# Designing a minibinder against cysteine-rich DPF motif domain-containing protein 1

A phenylalanine on a strand, with a cysteine two positions away on either side, is the most recognizable residue of this site. The target is cysteine-rich DPF motif domain-containing protein 1 from Hexacorallia, possibly a single domain of it, and the binder is a 68-residue miniprotein. All structures and binding effects here are predicted by computation, and none has been measured.

Target sequence: MSETAAEKPMFTCSSCGFECHFEYFGKKPPFSKSVVLLEDAYVIHDPFSPNSGHLTLGGQCCLCSTNICVAQTCSIFYTKRFCISCVEKNTEEFPDEIHKDLQRKDVSRS

Starting binder: MLKKVELKYGRELYVFKEKEGYGLILVDKNGSIADAFLVSDDVDIDKFVEERVPAYNRFFKRLLEANQ

The predicted pose of the binder on its target:
Amino acid sequence: MSETAAEKPMFTCSSCGFECHFEYFGKKPPFSKSVVLLEDAYVIHDPFSPNSGHLTLGGQCCLCSTNICVAQTCSIFYTKRFCISCVEKNTEEFPDEIHKDLQRKDVSRS
Amino acid sequence: MLKKVELKYGRELYVFKEKEGYGLILVDKNGSIADAFLVSDDVDIDKFVEERVPAYNRFFKRLLEANQ
């Protein structure tokens, strides 16, 4: 009935539902050879950039492995990518600065 | 910090000189980090950053619209 995501490499954010097909998953996108990412990420290139600029869509939460995008309400990058839900569920694993940031990020949900 | 570049939708791009290149940090307006990556020494960093501004602004518009 429905098309499968496997025929079209699709990134879907588990938090907000943002969808975008991705061109590369990893740290060294081939179309942006001057760039090295700090962790594996889902990446596209910007077709309007003269020098094949990369754009990070998101990545996998290092705690629950779900795909989450770079939107401020979906994930944070703290040495690795964490979804907001896992940060809230594991409060003692994150410094107070992170939790203060999370309270600011929740404005759109309250 | 070599430079700070303001982006639309409440984001900023910070550029730092690293031992063997540049560190770029994308920051949300509340101060949290959205992304970070390294760029090699070979790059004209000013032109690299200049080209990233419109790319980020186009992309963040898409993310903002999808987030509700």
């Amino acid at each position: 009935m429905s098309e499968t995501a496997a025929e079209k490499p699709m990134f879907t954010c588990s938090s907000c539902g943002f969808e975008c097909h991705f061109e590369y998953f990893g740290k060294k996108p081939p179309f942006s050879k001057s760039v090295v990412l700090l962790e594996d990420a889902y990446v596209i290139h910007d077709p309007f950039s003269p020098n094949s600029g990369h754009l990070t869509l998101g990545g996998q939460c290092c705690l629950c492995s779900t795909n989450i995008c770079v939107a401020q309400t979906c994930s944070i990058f703290y040495t690795k990518r964490f979804c907001i839900s896992c940060v809230e569920k594991n409060t003692e694993e994150f410094p107070d600065e992170i939790h203060k940031d999370l309270q600011r990020k929740d404005v759109s949900r309250s | 910090m070599l430079k700070k570049v303001e982006l639309k939708y409440g984001r900023e791009l910070y550029v730092f000189k690293e031992k063997e290149g540049y560190g770029l940090i994308l920051v949300d307006k509340n101060g949290s980090i959205a992304d970070a990556f390294l760029v090699s020494d070979d790059v004209d960093i000013d032109k690299f950053v200049e080209e990233r501004v419109p790319a980020y602004n186009r992309f963040f518009k898409r993310l903002l619209e999808a987030n509700q």

In the starting model, the binder's fourth strand and its flanking loops make backbone hydrogen bonds to the target, while its helix lies across target F18, L55 and V70. Each trial mutates the best design so far, called the reference, and is compared with it.

## Trial 1: A36->S and F59->L

With A36->S in the fourth strand and F59->L in the helix, predicted binding is essentially unchanged. Serine keeps the alanine's contact with target F77. Binder F59 rests against target F18, L55, T56, L57 and V70, whereas the smaller leucine only grazes that patch and no longer reaches V70.

Nearby, binder A55 gains contact with target L55, and binder E51 loses its hydrogen bond to target N51. The contacts don't explain why such thinned packing costs so little. The starting design remains the reference.

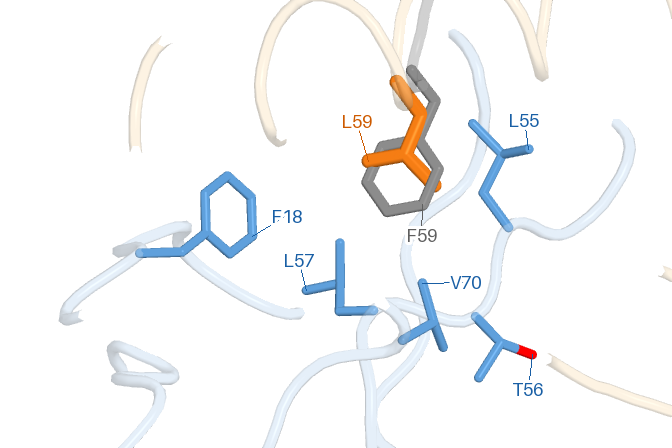
F59->L beside target F18, L55, T56, L57 and V70, with the old side chain in gray, the new one in orange and target residues in blue. In every panel, a dashed line is a polar contact in that particular model; the discussion ignores those that don't recur across predictions.

## Trial 2: A34->G and A66->R

The pairing of A34->G in the fourth strand with A66->R in the helix is predicted to be tolerated, without a gain. Binder position 34 hydrogen-bonds to target R81 through its backbone, which glycine can do equally well. Arginine keeps the alanine's contact with target F18, reaches C16 and hydrogen-bonds to T73.

Those additions may be offset by losses elsewhere, including the hydrogen bond from binder R11 to the target V70 backbone. Neither mutation is kept.

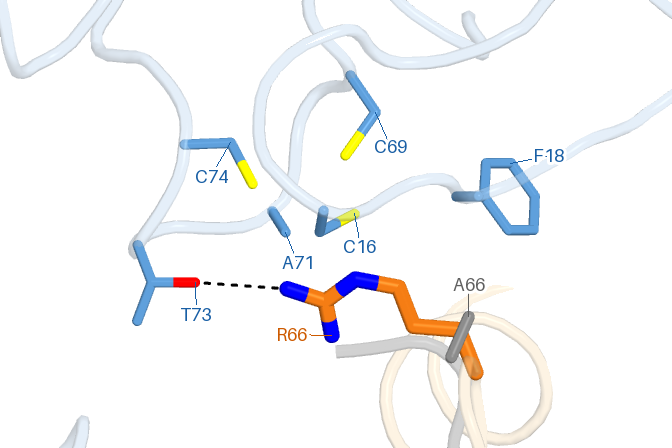
A66->R with target C16, F18, T73 and neighboring residues.

## Trial 3: S40->D

S40->D, in the loop after the fourth strand, scores level with the reference. The backbone hydrogen bond to target S34 survives, and aspartate adds some contact with that residue. Binder N30 loses its packing against target R104, and binder E51 its bond to target N51. The main link at position 40 is through the backbone, which probably explains the indifference. Serine stays.

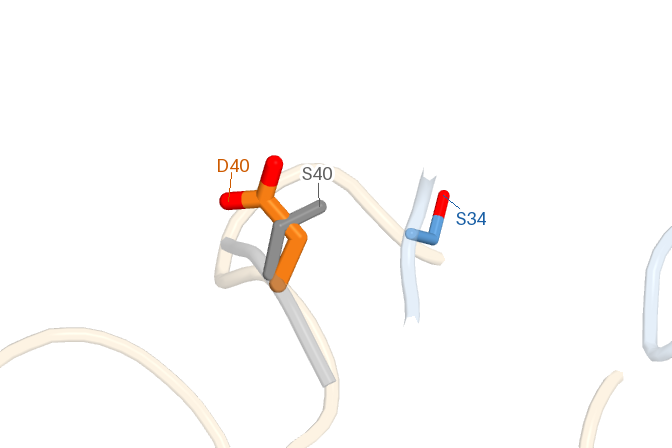
S40->D next to target S34.

## Trial 4: A36->I

A36->I is predicted to be harmless, though no more than that. Isoleucine retains the contact with target F77 and extends to target L38. A branched hydrophobic residue suits both a strand and these nonpolar neighbors, so there appears to be room here, but filling it brings no clear reward. The reference is unchanged.

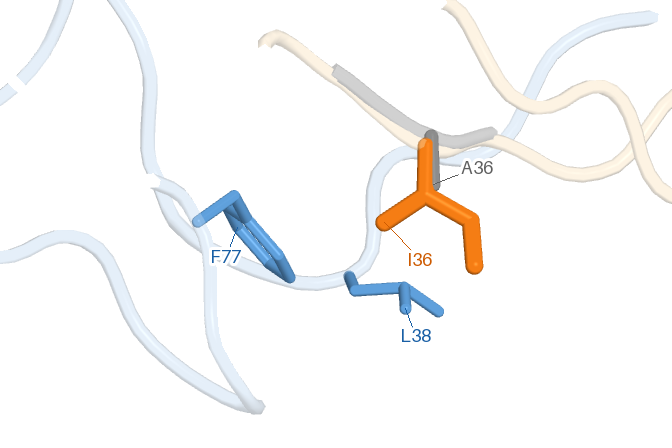
A36->I with target L38 and F77.

## Trial 5: R62->D and L63->A

When the adjacent helix mutations R62->D and L63->A are combined, predicted binding is weaker. Binder R62 only brushes target F18, E19 and C20, while L63 sits firmly against F18, C69 and V70. Neither replacement holds a lasting contact. Other links also go, including the salt bridge from binder R58 to target D46.

Trimming the leucine removes hydrophobic cover, and an aspartate near target E19 could be repelled. Either or both may be responsible, and the pair is discarded.

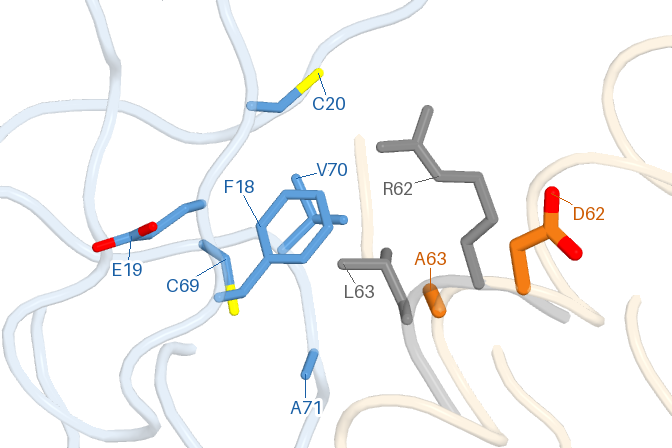
R62->D and L63->A facing target F18, E19, C20, C69, V70 and A71.

## Trial 6: S40->E

The modelled interface neither improves nor deteriorates with S40->E. Like aspartate, glutamate preserves the backbone hydrogen bond to target S34 and adds contact with it. Acidic side chains of both lengths now match serine, supporting the idea that this position contributes mainly its backbone. The mutation is not carried forward.

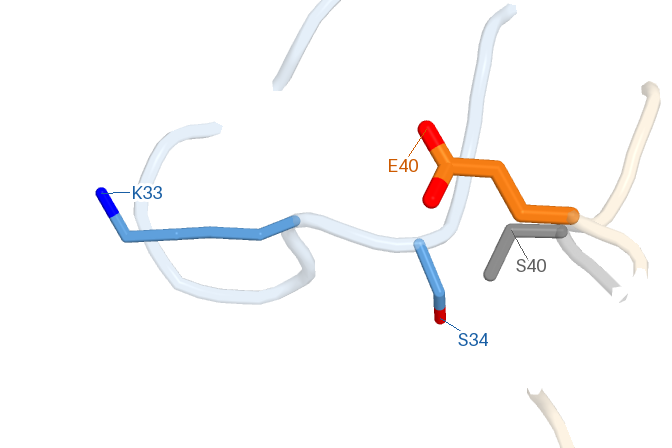
S40->E near target K33 and S34.

## Trial 7: A55->K and R58->L

Together, the helix mutations A55->K and R58->L are predicted to be severely damaging. Lysine touches target D46, as alanine does, but forms no salt bridge. Binder R58 pairs its charge with D46 and lies against target F48, and leucine does neither.

Arginine suits this spot because it offers both a positive charge and a flat surface for an aromatic neighbor. Its removal is a plausible cause, although the bulk of lysine at 55 could also matter. The reference keeps A55 and R58.

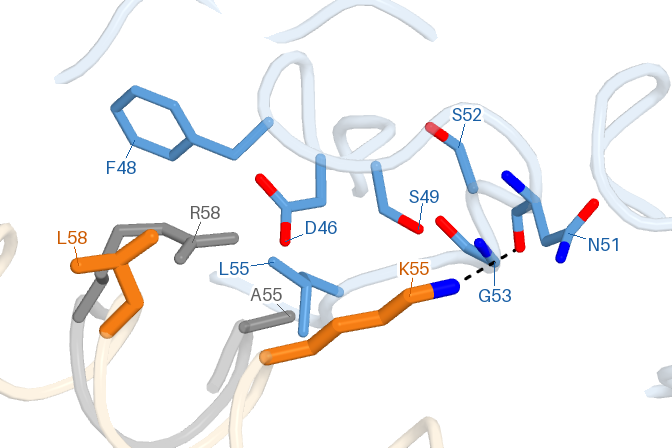
A55->K and R58->L with target D46, F48, S49 and nearby residues.

## Trial 8: S32->Y and N67->Y

The design carrying S32->Y, in the loop before the fourth strand, and N67->Y, at the helix end, scores below the reference. Position 32 trades its contact with target D101 for packing against I98 and a hydrogen bond to that residue's backbone. At 67, tyrosine touches target C16 and T73 but lacks the asparagine's hydrogen bond to T73.

Binder R11 and N30 also lose their respective links to target V70 and R104. Large rings may fit these margins poorly, but the trial cannot say which one is at fault. Both are dropped.

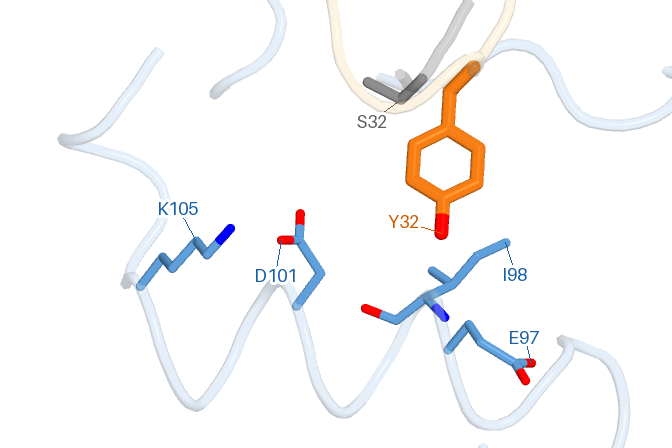
S32->Y with target E97, I98, D101 and K105.

## Trial 9: D35->I and F37->V

Predicted binding is far weaker with D35->I and F37->V, both in the fourth strand. In the reference, binder D35 hydrogen-bonds to target T56 and forms a salt bridge with R81, while binder F37 nestles against target V35, L37 and H54.

The mutant cannot be placed reliably on the target, so its new contacts are unknown. Isoleucine cannot supply the polar interactions and valine has much less reach than phenylalanine, so either loss could undermine the strand's docking. The reference stands.

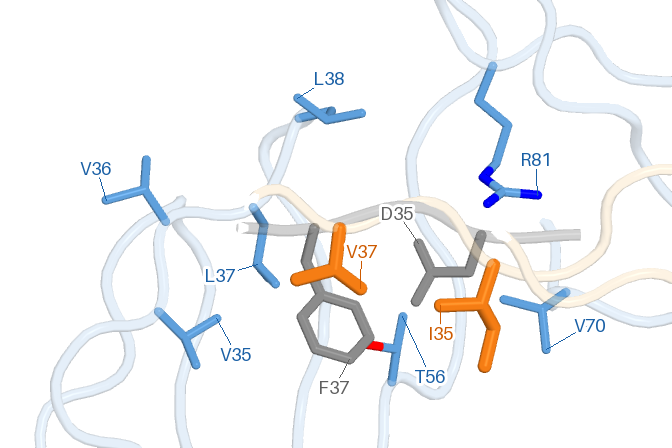
D35->I and F37->V with target V35, V36, L37, L38, T56, V70 and R81.

## Trial 10: L63->Y

L63->Y in the helix leaves predicted binding about where it is. Tyrosine stays against target F18 but exchanges C69 and V70 for C20. Binder R11 and F59 also let go of target V70, while binder D28 and N30 gain interactions with target Q72.

Set beside trial 5, this suggests that position 63 accepts different large side chains as long as F18 stays covered, although the alanine was never tested alone. Leucine is retained.

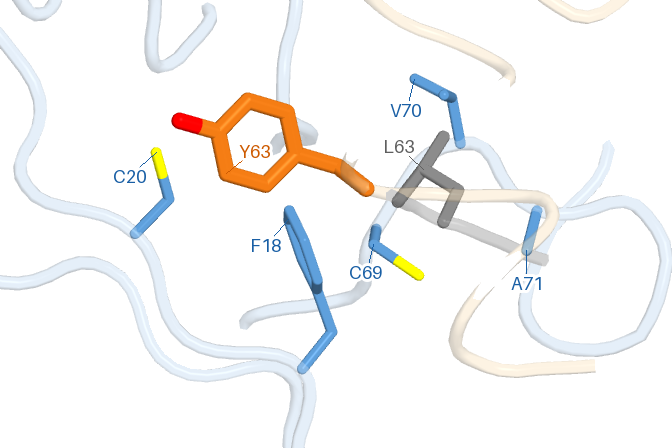
L63->Y among target F18, C20, C69, V70 and A71.

## Trial 11: I33->S

I33->S, just before the fourth strand, is predicted to be tolerated. Isoleucine both lies against target F77 and pairs with its backbone. Serine gives up the packing, keeps the pairing and adds a hydrogen bond to the same backbone, which may compensate.

The hydrogen bond from binder N67 to target T73 also disappears without evident cost, making it an unlikely sole explanation for trial 8. With no gain, the reference stays.

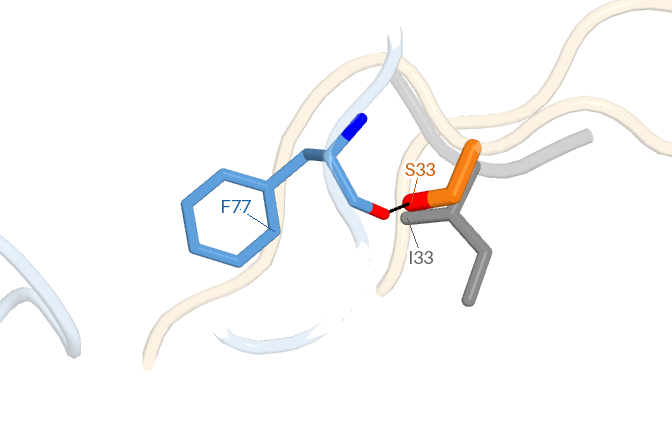
I33->S beside target F77.

## Trial 12: E12->T and R52->Q

With E12->T in the second strand and R52->Q in the helix, the modelled interface improves. Position 12 has no persistent target contact in either form. Binder R52 lies against target H54 and hydrogen-bonds to its backbone, whereas glutamine settles against G53 and bonds to the backbones of both G53 and H54. Binder R58 gains a hydrogen bond to target S49, and binder E51 loses its bond to target N51.

An amide can both donate and accept hydrogen bonds, which suits an exposed loop backbone. That makes glutamine the more visible explanation, but threonine favors strands and could help indirectly. Both mutations enter the new reference.

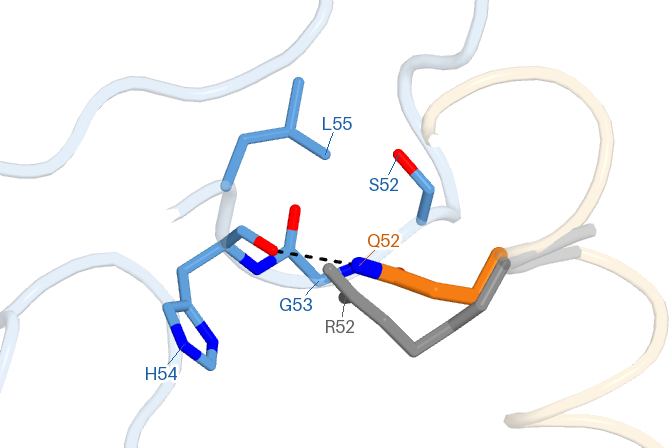
R52->Q along target S52, G53, H54 and L55.

## Trial 13: D28->N

D28->N, in the third strand, is predicted to be advantageous. Asparagine touches target Q72 just as aspartate does, and the difference appears in the following loop. Binder K29 and N30 now hydrogen-bond to Q72 through their backbones, and N30 also rests against it. Binder R11 loses its bond to target V70, and binder F59 its contact with target T56.

Removing the charge while keeping the shape probably lets this loop settle around Q72. As a lone mutation, D28->N earns the credit, and it joins the reference.

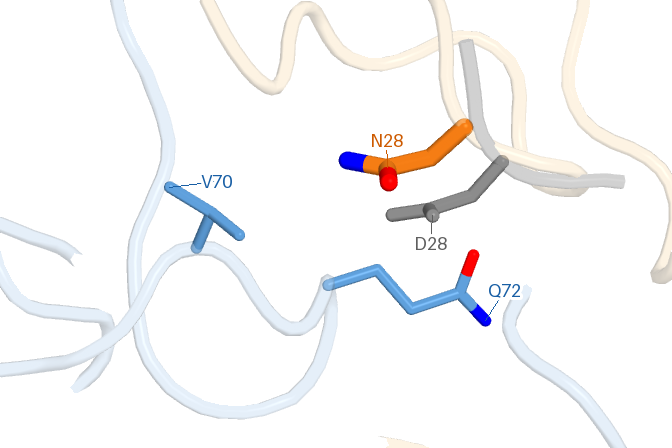
D28->N with target V70 and Q72.

## Trial 14: A34->S

A34->S scores about the same as the updated reference. The backbone bond to target R81 persists, and the hydroxyl adds a hydrogen bond to the target V70 backbone. That bond may only repay the cost of taking the hydroxyl out of water. Glycine, alanine and serine all appear acceptable here, and alanine stays.

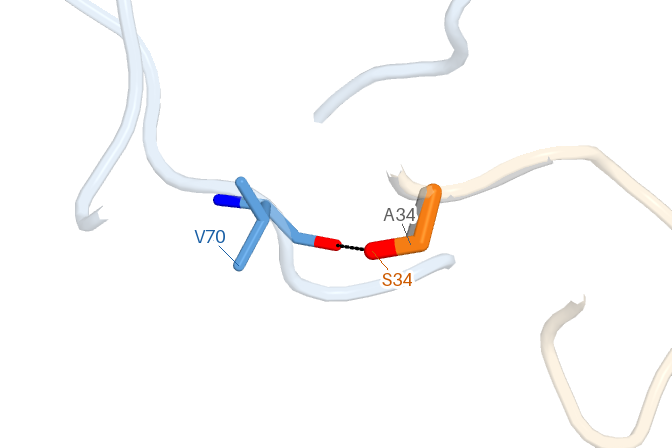
Binder mutation A34->S near target V70.

## Trial 15: K4->R

K4->R in the first strand is predicted to be harmless. Neither side chain makes a sustained target contact, and the positive charge is conserved. Binder R62 loses its contact with target C20, with no apparent penalty. The mutation is left out.

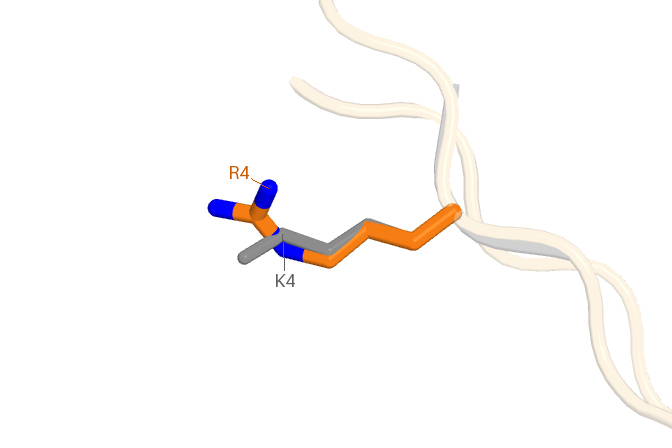
K4->R, with no target residue close enough to be drawn.

## Trial 16: N28->Y and F37->T

The modelled interface deteriorates sharply with N28->Y in the third strand and F37->T in the fourth. Tyrosine touches target V70, A71 and Q72 and hydrogen-bonds to the backbones of V70 and S75, but binder K29 and N30 lose their backbone bonds to Q72. Threonine still meets target V35 and L37 but falls short of H54.

New contacts, including a restored bond from binder R11 to target V70, do not rescue the design. Both trials that shrink binder F37 fare very poorly, which suggests the ring matters, though each includes another mutation. Neither change is adopted.

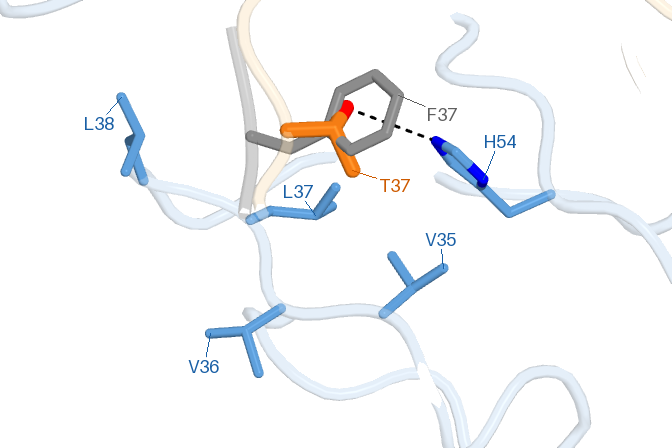
F37->T with target V35, V36, L37, L38 and H54.

## The resulting design

The best design is the one from trial 13, carrying E12->T, D28->N and R52->Q. Its predicted binding is far stronger than that of the start, and its interface is modelled with confidence.

Final binder: MLKKVELKYGRTLYVFKEKEGYGLILVNKNGSIADAFLVSDDVDIDKFVEEQVPAYNRFFKRLLEANQ

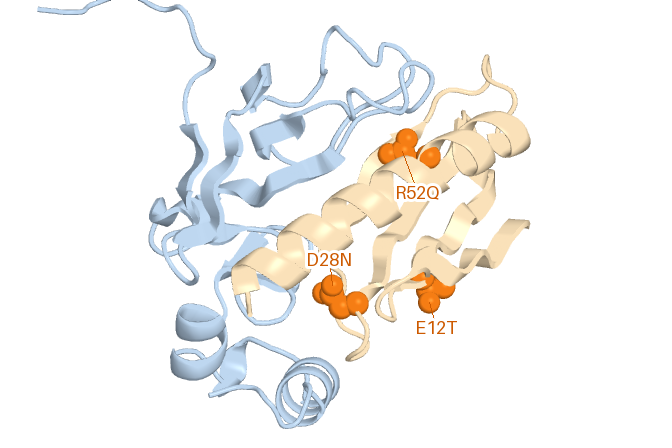
The whole final complex, with the target in pale blue, the binder in pale orange and side chains that differ from the start as orange spheres.

## What this target wants

The predictions favor a binder whose backbone at positions 33, 34, 38 and 40 hydrogen-bonds to target F77, R81, V36 and S34, respectively. Side chains at binder 33, 34, 36 and 40 have some latitude. Between them, the models favor keeping an acid at 35 for target T56 and R81, and an aromatic ring at 37 for target V35, L37 and H54.

Along the helix, they favor a small residue at 55, arginine at 58 for target D46, and hydrophobic bulk at 59 and 63 over target F18. The predicted gains involve neutral amides: asparagine at 28 beside target Q72 and, together with threonine at 12, glutamine at 52 beside the target G53 and H54 backbone.

The changes to avoid, all inferred from paired mutations, are stripping the charge from binder 35 or 58, shrinking 37 or 63, and introducing lysine at 55, aspartate at 62 or tyrosine at 28, 32 or 67. Extra contacts alone often leave predicted binding unchanged, so the predictions favor preserving these anchors while refining the polar fit around them.